The target is 5-formyltetrahydrofolate cyclo-ligase from Eubacteriales.

Target sequence: MGKGELRKDVLKARGSLSPVEVAEKSKRILTRVLSLEEFHRARTLMAYVDFRNEVQTGALIAESMARGKRVAVPVTDVAGRRLTPSLLLDYPGDLAPGTWGILEPRPECLRPLEPQELDLVVVPGVAFDLKGNRLGYGGGFYDRFLPRTRPDTVWLALAFELQIRPQVYAGPHDCPVHIVVTEERVVYTRW

Starting minibinder sequence: SKTKSFEEGYLDLKKEFDALRARYKRGELNSAELLRLLKEAINRWANTYADDFEDDYRRHVLGE

Folding the sequences together gives this model.
Amino acid sequence: MGKGELRKDVLKARGSLSPVEVAEKSKRILTRVLSLEEFHRARTLMAYVDFRNEVQTGALIAESMARGKRVAVPVTDVAGRRLTPSLLLDYPGDLAPGTWGILEPRPECLRPLEPQELDLVVVPGVAFDLKGNRLGYGGGFYDRFLPRTRPDTVWLALAFELQIRPQVYAGPHDCPVHIVVTEERVVYTRW
Amino acid sequence: SKTKSFEEGYLDLKKEFDALRARYKRGELNSAELLRLLKEAINRWANTYADDFEDDYRRHVLGE
Repeated sequence: MGKGELRKDVLKARGSLSPVEVAEKSKRILTRVLSLEEFHRARTLMAYVDFRNEVQTGALIAESMARGKRVAVPVTDVAGRRLTPSLLLDYPGDLAPGTWGILEPRPECLRPLEPQELDLVVVPGVAFDLKGNRLGYGGGFYDRFLPRTRPDTVWLALAFELQIRPQVYAGPHDCPVHIVVTEERVVYTRW
Repeated sequence: SKTKSFEEGYLDLKKEFDALRARYKRGELNSAELLRLLKEAINRWANTYADDFEDDYRRHVLGE
């Protein structure tokens, strides 16, 4: 089984979760994230905006802003295969549907941040192993983005347990995440 | 079955978003209500055009 087959298998499994299951599991994941010292210490973070059956980030974004944190969301340059963090002031008022239906800032609400300003990045993915290796959607967006953050920036993945796999076919240039949080556990991977 | 093209459906989604945003600006919706309704509209669009959406994603993200 290669990356393509694994991606398809996991997306099918995740797609079988009902909306109630996604919401309930996402709530348990959020509770665990809110208890992390790494989250508490972060003053500026970037979080993806969930699409379809991804782990939901809406409550995380809203709670982070309510606690006075700066929250950025990614803006995708598809042609350049780049991500830019953009500061939110009004969630979800700043956002509009992008080309793929993923919410991103309206042009008049673009407020770019440098990746070095981020204390924490909440990273999406299709599958993860317990070493923090990540199978993304195939574009390499986060693998090109994450190295531009500071050495002390925390890379946090949110995943349902069904996305945890023994092998994700990590390459030598992939960027393993430091923490994986599921509805069942917190896994620290960096040592 | 769908009766509109992928692009026509995306334009309808944008129209729905504009209408929801207008209600939000008038104070008829709070932020949580707006987010819920936006996500519902996006999910209906994505589920309607799943095959077309996957092809577009493969071309632009996976380079196929």

All structures and binding effects described here were computed, not measured.

The first round changed Y to H at position 24, in the binder's first helix, and the variant underperformed the starting design in silico. The tyrosine had hydrogen-bonded to target D90 and rested against D90 and G93. The shorter histidine may have fallen short of that patch, though the complex could not be modelled reliably. The starting design remained the template, the best design so far and the basis for the next mutation.

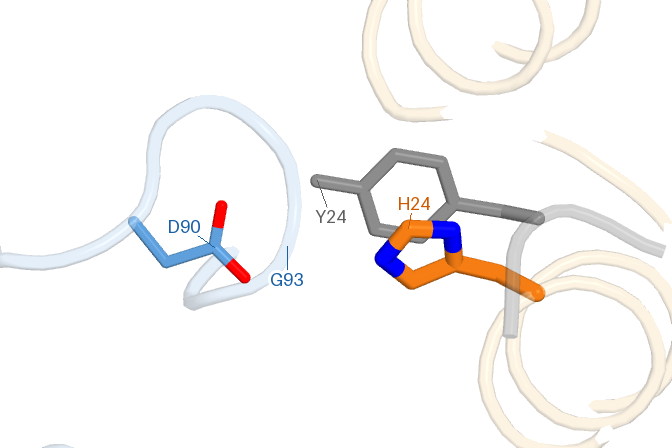
Y to H at position 24 near target D90 and G93, with the old side chain in gray, the new one in orange and target residues in blue. Only one of the repeated predictions is pictured each time, with dashes for its possible hydrogen bonds; a bond that most other predictions lack is treated as absent in the text.

Round two combined L to K at position 35 with N to A at position 47, both in the second helix. The pair was predicted to bind far more weakly and was dropped. Binder L35 had packed against target Y91 and P92, while N47 had hydrogen-bonded to target R52. No trustworthy pose emerged, so the cost could have come from a charge on a nonpolar patch, a missing hydrogen bond, or both.

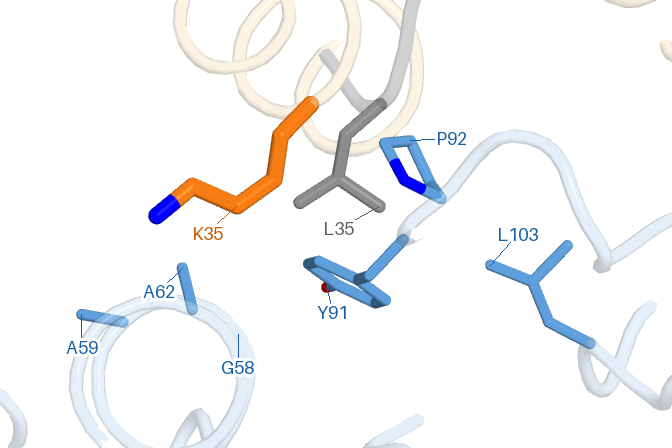
L to K at position 35, with target residues including Y91, P92 and L103.

In round three, L to G at position 35 was inferior to the template by the score. Its placement on the target was uncertain, but glycine has no side chain to cover target Y91 and P92 and tends to loosen a helix. Either effect could explain the result.

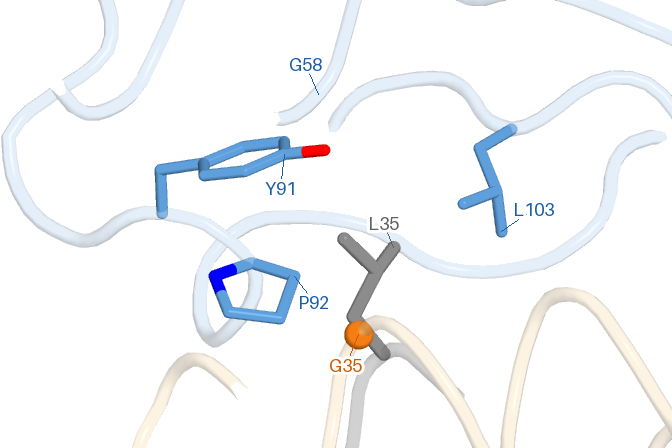
L to G at position 35, beside target G58, Y91, P92 and L103.

Round four paired L to W at position 35 with L to K at position 62, and together they were expected to reduce affinity. The leucines had touched separate patches, L35 at target Y91 and P92 and L62 at target G138. Tryptophan may have been too bulky or lysine too polar, but without a dependable structure neither could be singled out. Both leucines stayed.

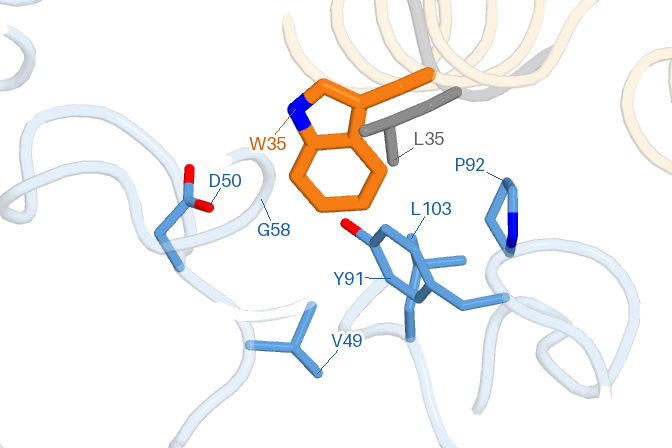
L to W at position 35, with target residues including D50, Y91 and P92.

Round five, Y to L at position 10 in the first helix, left predicted binding about the same. The tyrosine had hydrogen-bonded to the backbone of target P97 and G98, whereas leucine only grazed G98 and G101. New packing elsewhere, of binder K14 on target P97 and binder L38 on target P92, may have offset the loss. The template was unchanged.

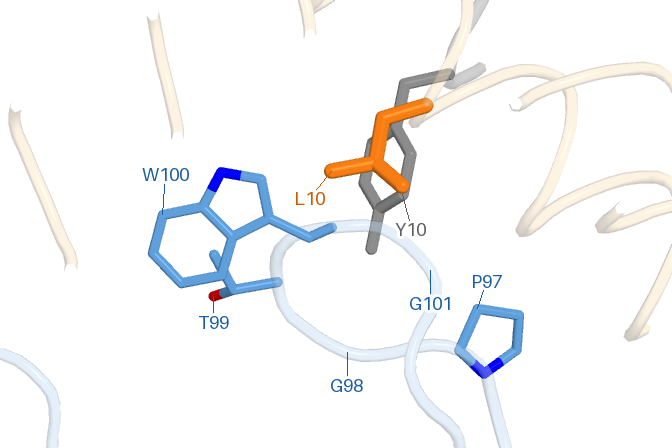
Y to L at position 10, along the target stretch from P97 to G101.

Round six brought Y to F at position 10 and I to Q at position 42, and this variant outperformed the template in silico. Phenylalanine gave up the tyrosine's hydrogen bonding and laid its ring against target P97 and G98. In the second helix, isoleucine had packed on target F51, G101 and L103; glutamine still met F51 and added a hydrogen bond to the G101 backbone. An amide plausibly suited a site where a polar backbone group lay among nonpolar side chains.

Elsewhere, binder F17 traded target L95 for L103, binder L38 reached target P92, and binder K39 hydrogen-bonded to the backbone of target D50. Neither mutation was tested alone, so the credit belonged to the pair, and both entered the template.

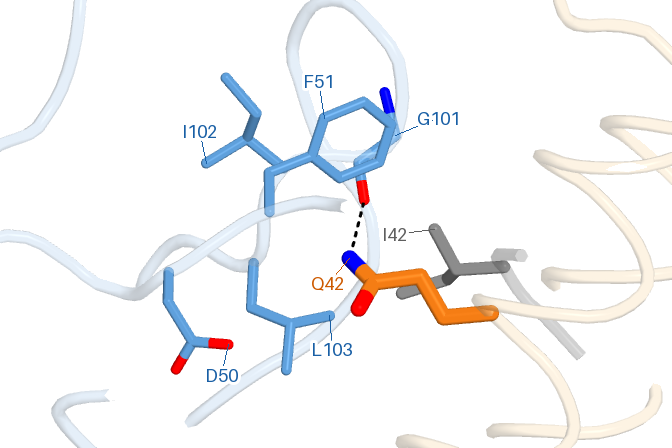
I to Q at position 42, with target residues including F51, G101 and L103.

Round seven made two mutations in the second helix, S to M at position 31 and Y to V at position 57. The result was far inferior by the score and was discarded. Serine had only brushed target Y91 and P92, while the tyrosine had packed against target W100 and Y137 and hydrogen-bonded to the Y137 backbone. Crowding by methionine and lost reach with valine were both possible, but there was no reliable pose to distinguish them.

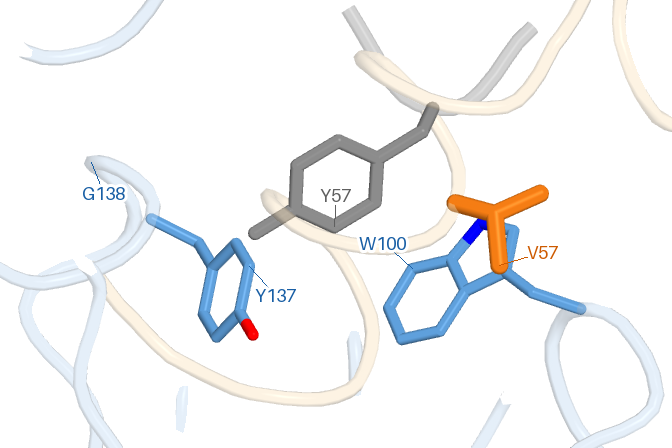
Y to V at position 57, laid onto the template's pose near target W100, Y137 and G138.

With L to E at position 13, round eight was predicted to bind far more weakly. This first-helix leucine had rested on target P97, and the variant could not be placed with confidence. A proline ring offers nothing to compensate a carboxylate for losing its water, which probably made glutamate a poor partner. Leucine was retained.

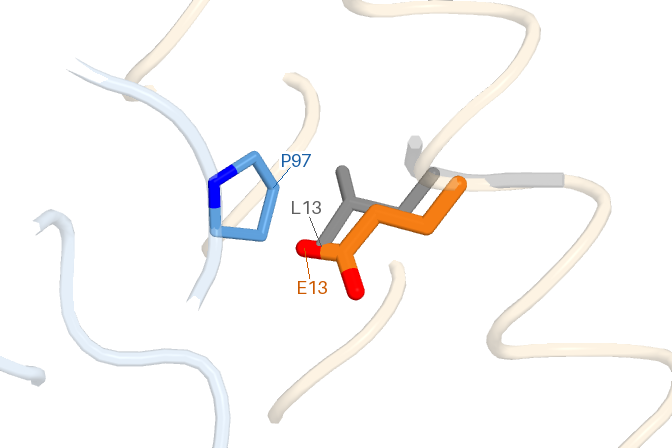
L to E at position 13, beside target P97.

Round nine joined W to M at position 45 with Y to L at position 57, and it underperformed in silico. The tryptophan had covered target F51, W100 and G101, and the tyrosine had engaged target W100 and Y137. Neither replacement held a steady contact. Binder F6 and H60 picked up target W100, but binder A46 lost target F51 and binder V61 lost target F141. Reduced aromatic surface was a plausible cause, though the share of each mutation was unknown, and neither was kept.

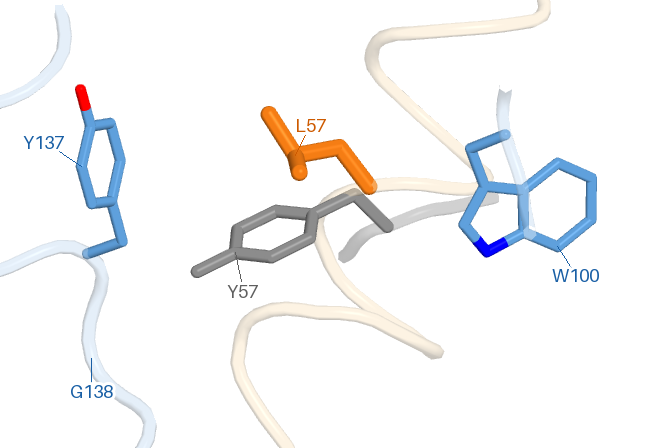
Y to L at position 57, near target W100, Y137 and G138.

In round ten, L to Y at position 38 was expected to enhance affinity. Both side chains packed from the second helix onto target P92, and aromatic rings often stack well on proline, so tyrosine may have made more of the same contact. Binder K14 also gained packing on target P97, while binder A46 and V61 lost target F51 and F141, respectively. These mixed changes did not fully explain the gain. Y38 joined the template.

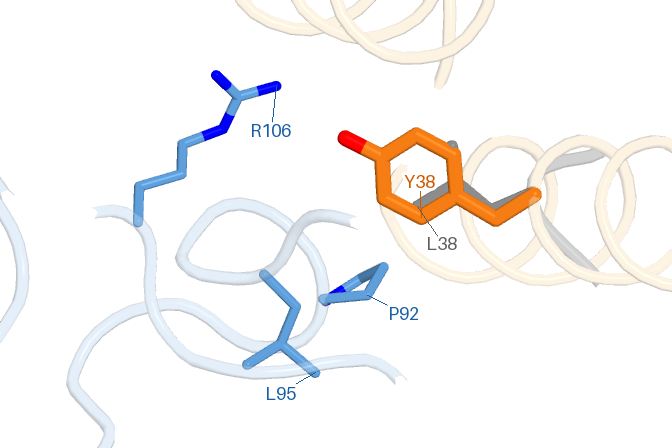
L to Y at position 38, with target P92, L95 and R106.

Round eleven changed F to I at position 53, further along the second helix, and was predicted to bind more tightly. Phenylalanine had touched target F51 and W100. Isoleucine kept only W100, but binder D56 now formed a hydrogen bond to that same tryptophan. The smaller side chain perhaps made room for this polar contact. The mutation was carried forward in the template.

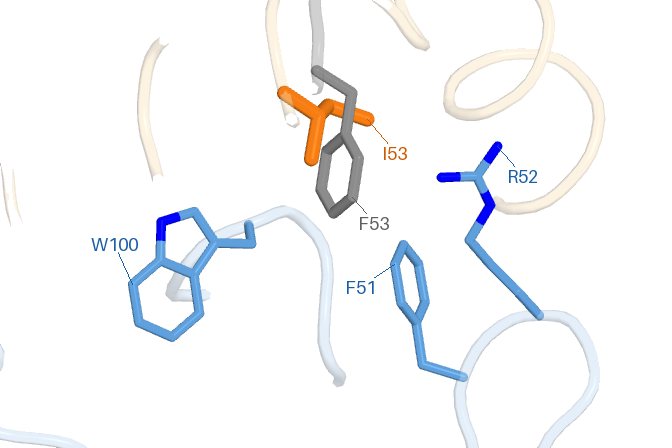
F to I at position 53, with target F51, R52 and W100.

W to L at position 45, in round twelve, proved inferior by the score. Tryptophan had lain against target W100 and G101, whereas leucine scarcely reached G101. Binder Q42 gained packing on that glycine, apparently too little to replace the broad indole ring. The template kept W45.

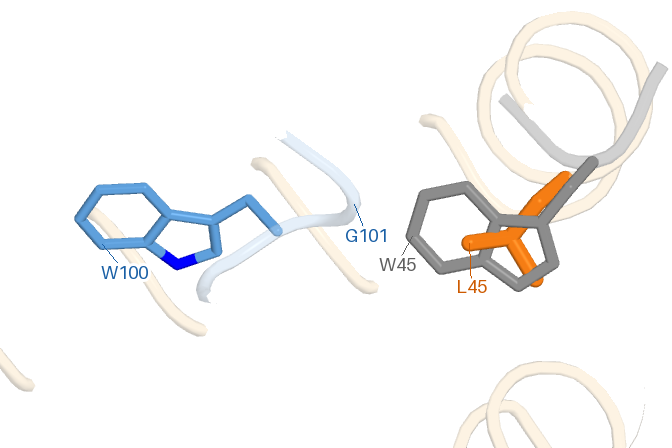
W to L at position 45, beside target W100 and G101.

Round thirteen tried K to Y at position 25, in the first helix, and came out level with the template in silico. Lysine's salt bridge with target D90 gave way to a hydrogen bond from tyrosine to target R106. Binder D18 lost its salt bridge to that arginine, and binder R21 lost its hydrogen bond to the backbone of target G93. This polar patch seemed to tolerate different pairings, and the mutation was not adopted.

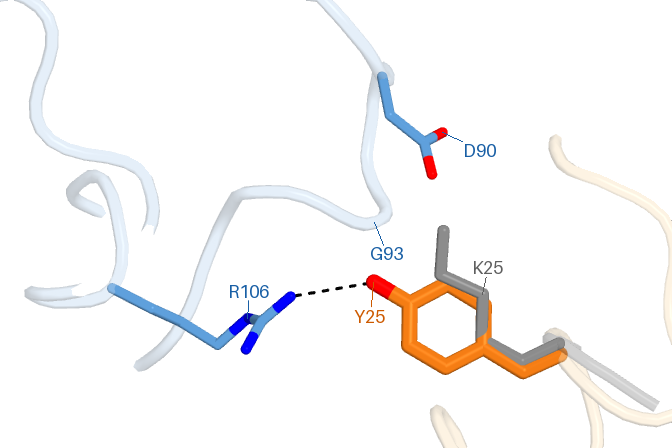
K to Y at position 25, with target D90, G93 and R106.

In round fourteen, Y to I at position 57 made no appreciable difference to expected affinity. Isoleucine still packed on target W100, but gave up the tyrosine's packing on target Y137 and its hydrogen bonds to the Y137 and G139 backbone. Binder V61 gained contact with target G138. The result suggested that covering W100 mattered more here than those hydrogen bonds, and the template stayed as it was.

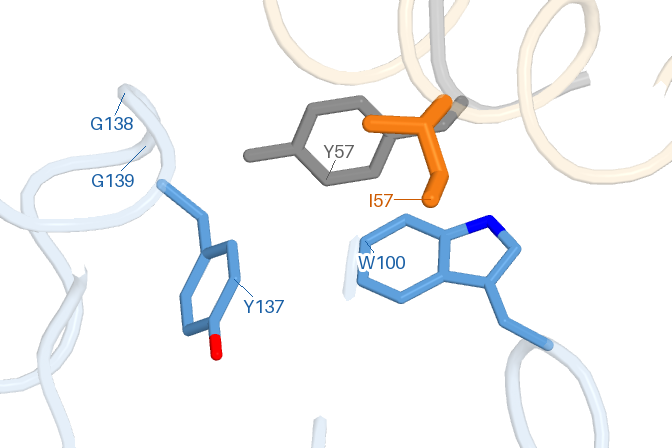
Y to I at position 57, with target W100, Y137, G138 and G139.

Round fifteen, S to V at position 31, was predicted to bind more weakly. Like serine, valine only skimmed target Y91 and P92. The backbone of binder A46 gained a hydrogen bond to target R52, while binder Y24 lost its packing on target G93. The contacts offered no clear explanation, and serine remained.

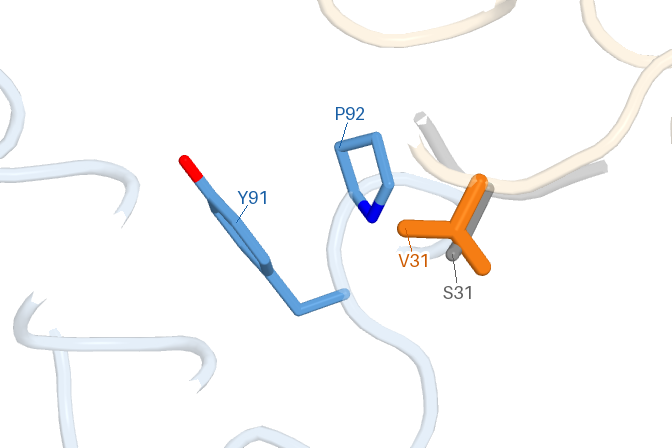
S to V at position 31, beside target Y91 and P92.

Round sixteen changed D to N at position 18, in the first helix, and was about equal by the score. A salt bridge with target R106 became a hydrogen bond to the same residue, suggesting that a neutral polar partner was sufficient. The template retained aspartate.

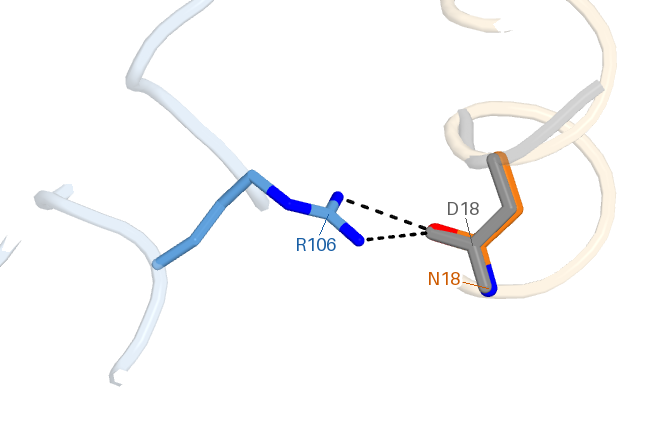
D to N at position 18, beside target R106.

Round seventeen combined S to V at position 31 with I to T at position 53, and it underperformed in silico by a wide margin. The binder shifted on the target. Valine now packed on target Y91 and P92, but threonine lost isoleucine's hold on target W100. Binder F17, Y24 and L35 gained target L95, P92 and G58, respectively, while binder L13 left target P97 and binder D18 and R21 lost their salt bridge and packing with target R106. Since the valine alone had cost less, the small, polar threonine probably added to the damage. Neither was kept.

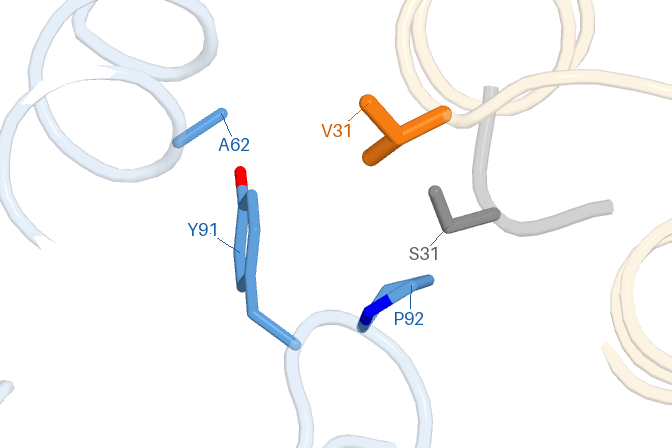
S to V at position 31, with target A62, Y91 and P92.

The best design overall was the template from round eleven, far superior to the start by the score. It carried Y to F at position 10, L to Y at position 38, I to Q at position 42 and F to I at position 53, and its interface was modelled with confidence.

Final sequence: SKTKSFEEGFLDLKKEFDALRARYKRGELNSAELLRLYKEAQNRWANTYADDIEDDYRRHVLGE

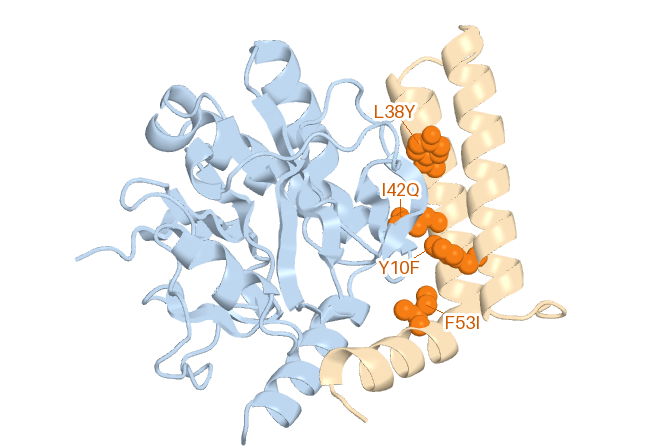
The whole final complex, with the target in pale blue, the binder in pale orange and the side chains that differ from the start as orange spheres.

Taken together, the predictions favored nonpolar cover for the target's prolines and for W100. Binder F10, L13 and F17 gathered around target P97, and binder L34, L35 and an aromatic Y38 around target P92. Target W100 was best served by tryptophan at binder position 45, a compact hydrophobic isoleucine at 53, and either tyrosine or isoleucine at 57. Among polar contacts, the predictions favored tyrosine at 24 facing target D90 and, in company with F10, glutamine at 42 bonding to the backbone of target G101. Positions 18 and 25 each tolerated a neutral hydrogen-bonding replacement.

They disfavored a negative charge at position 13, histidine at 24, valine at 31, glycine at 35 and a smaller side chain at 45, and probably also a small polar residue at 53.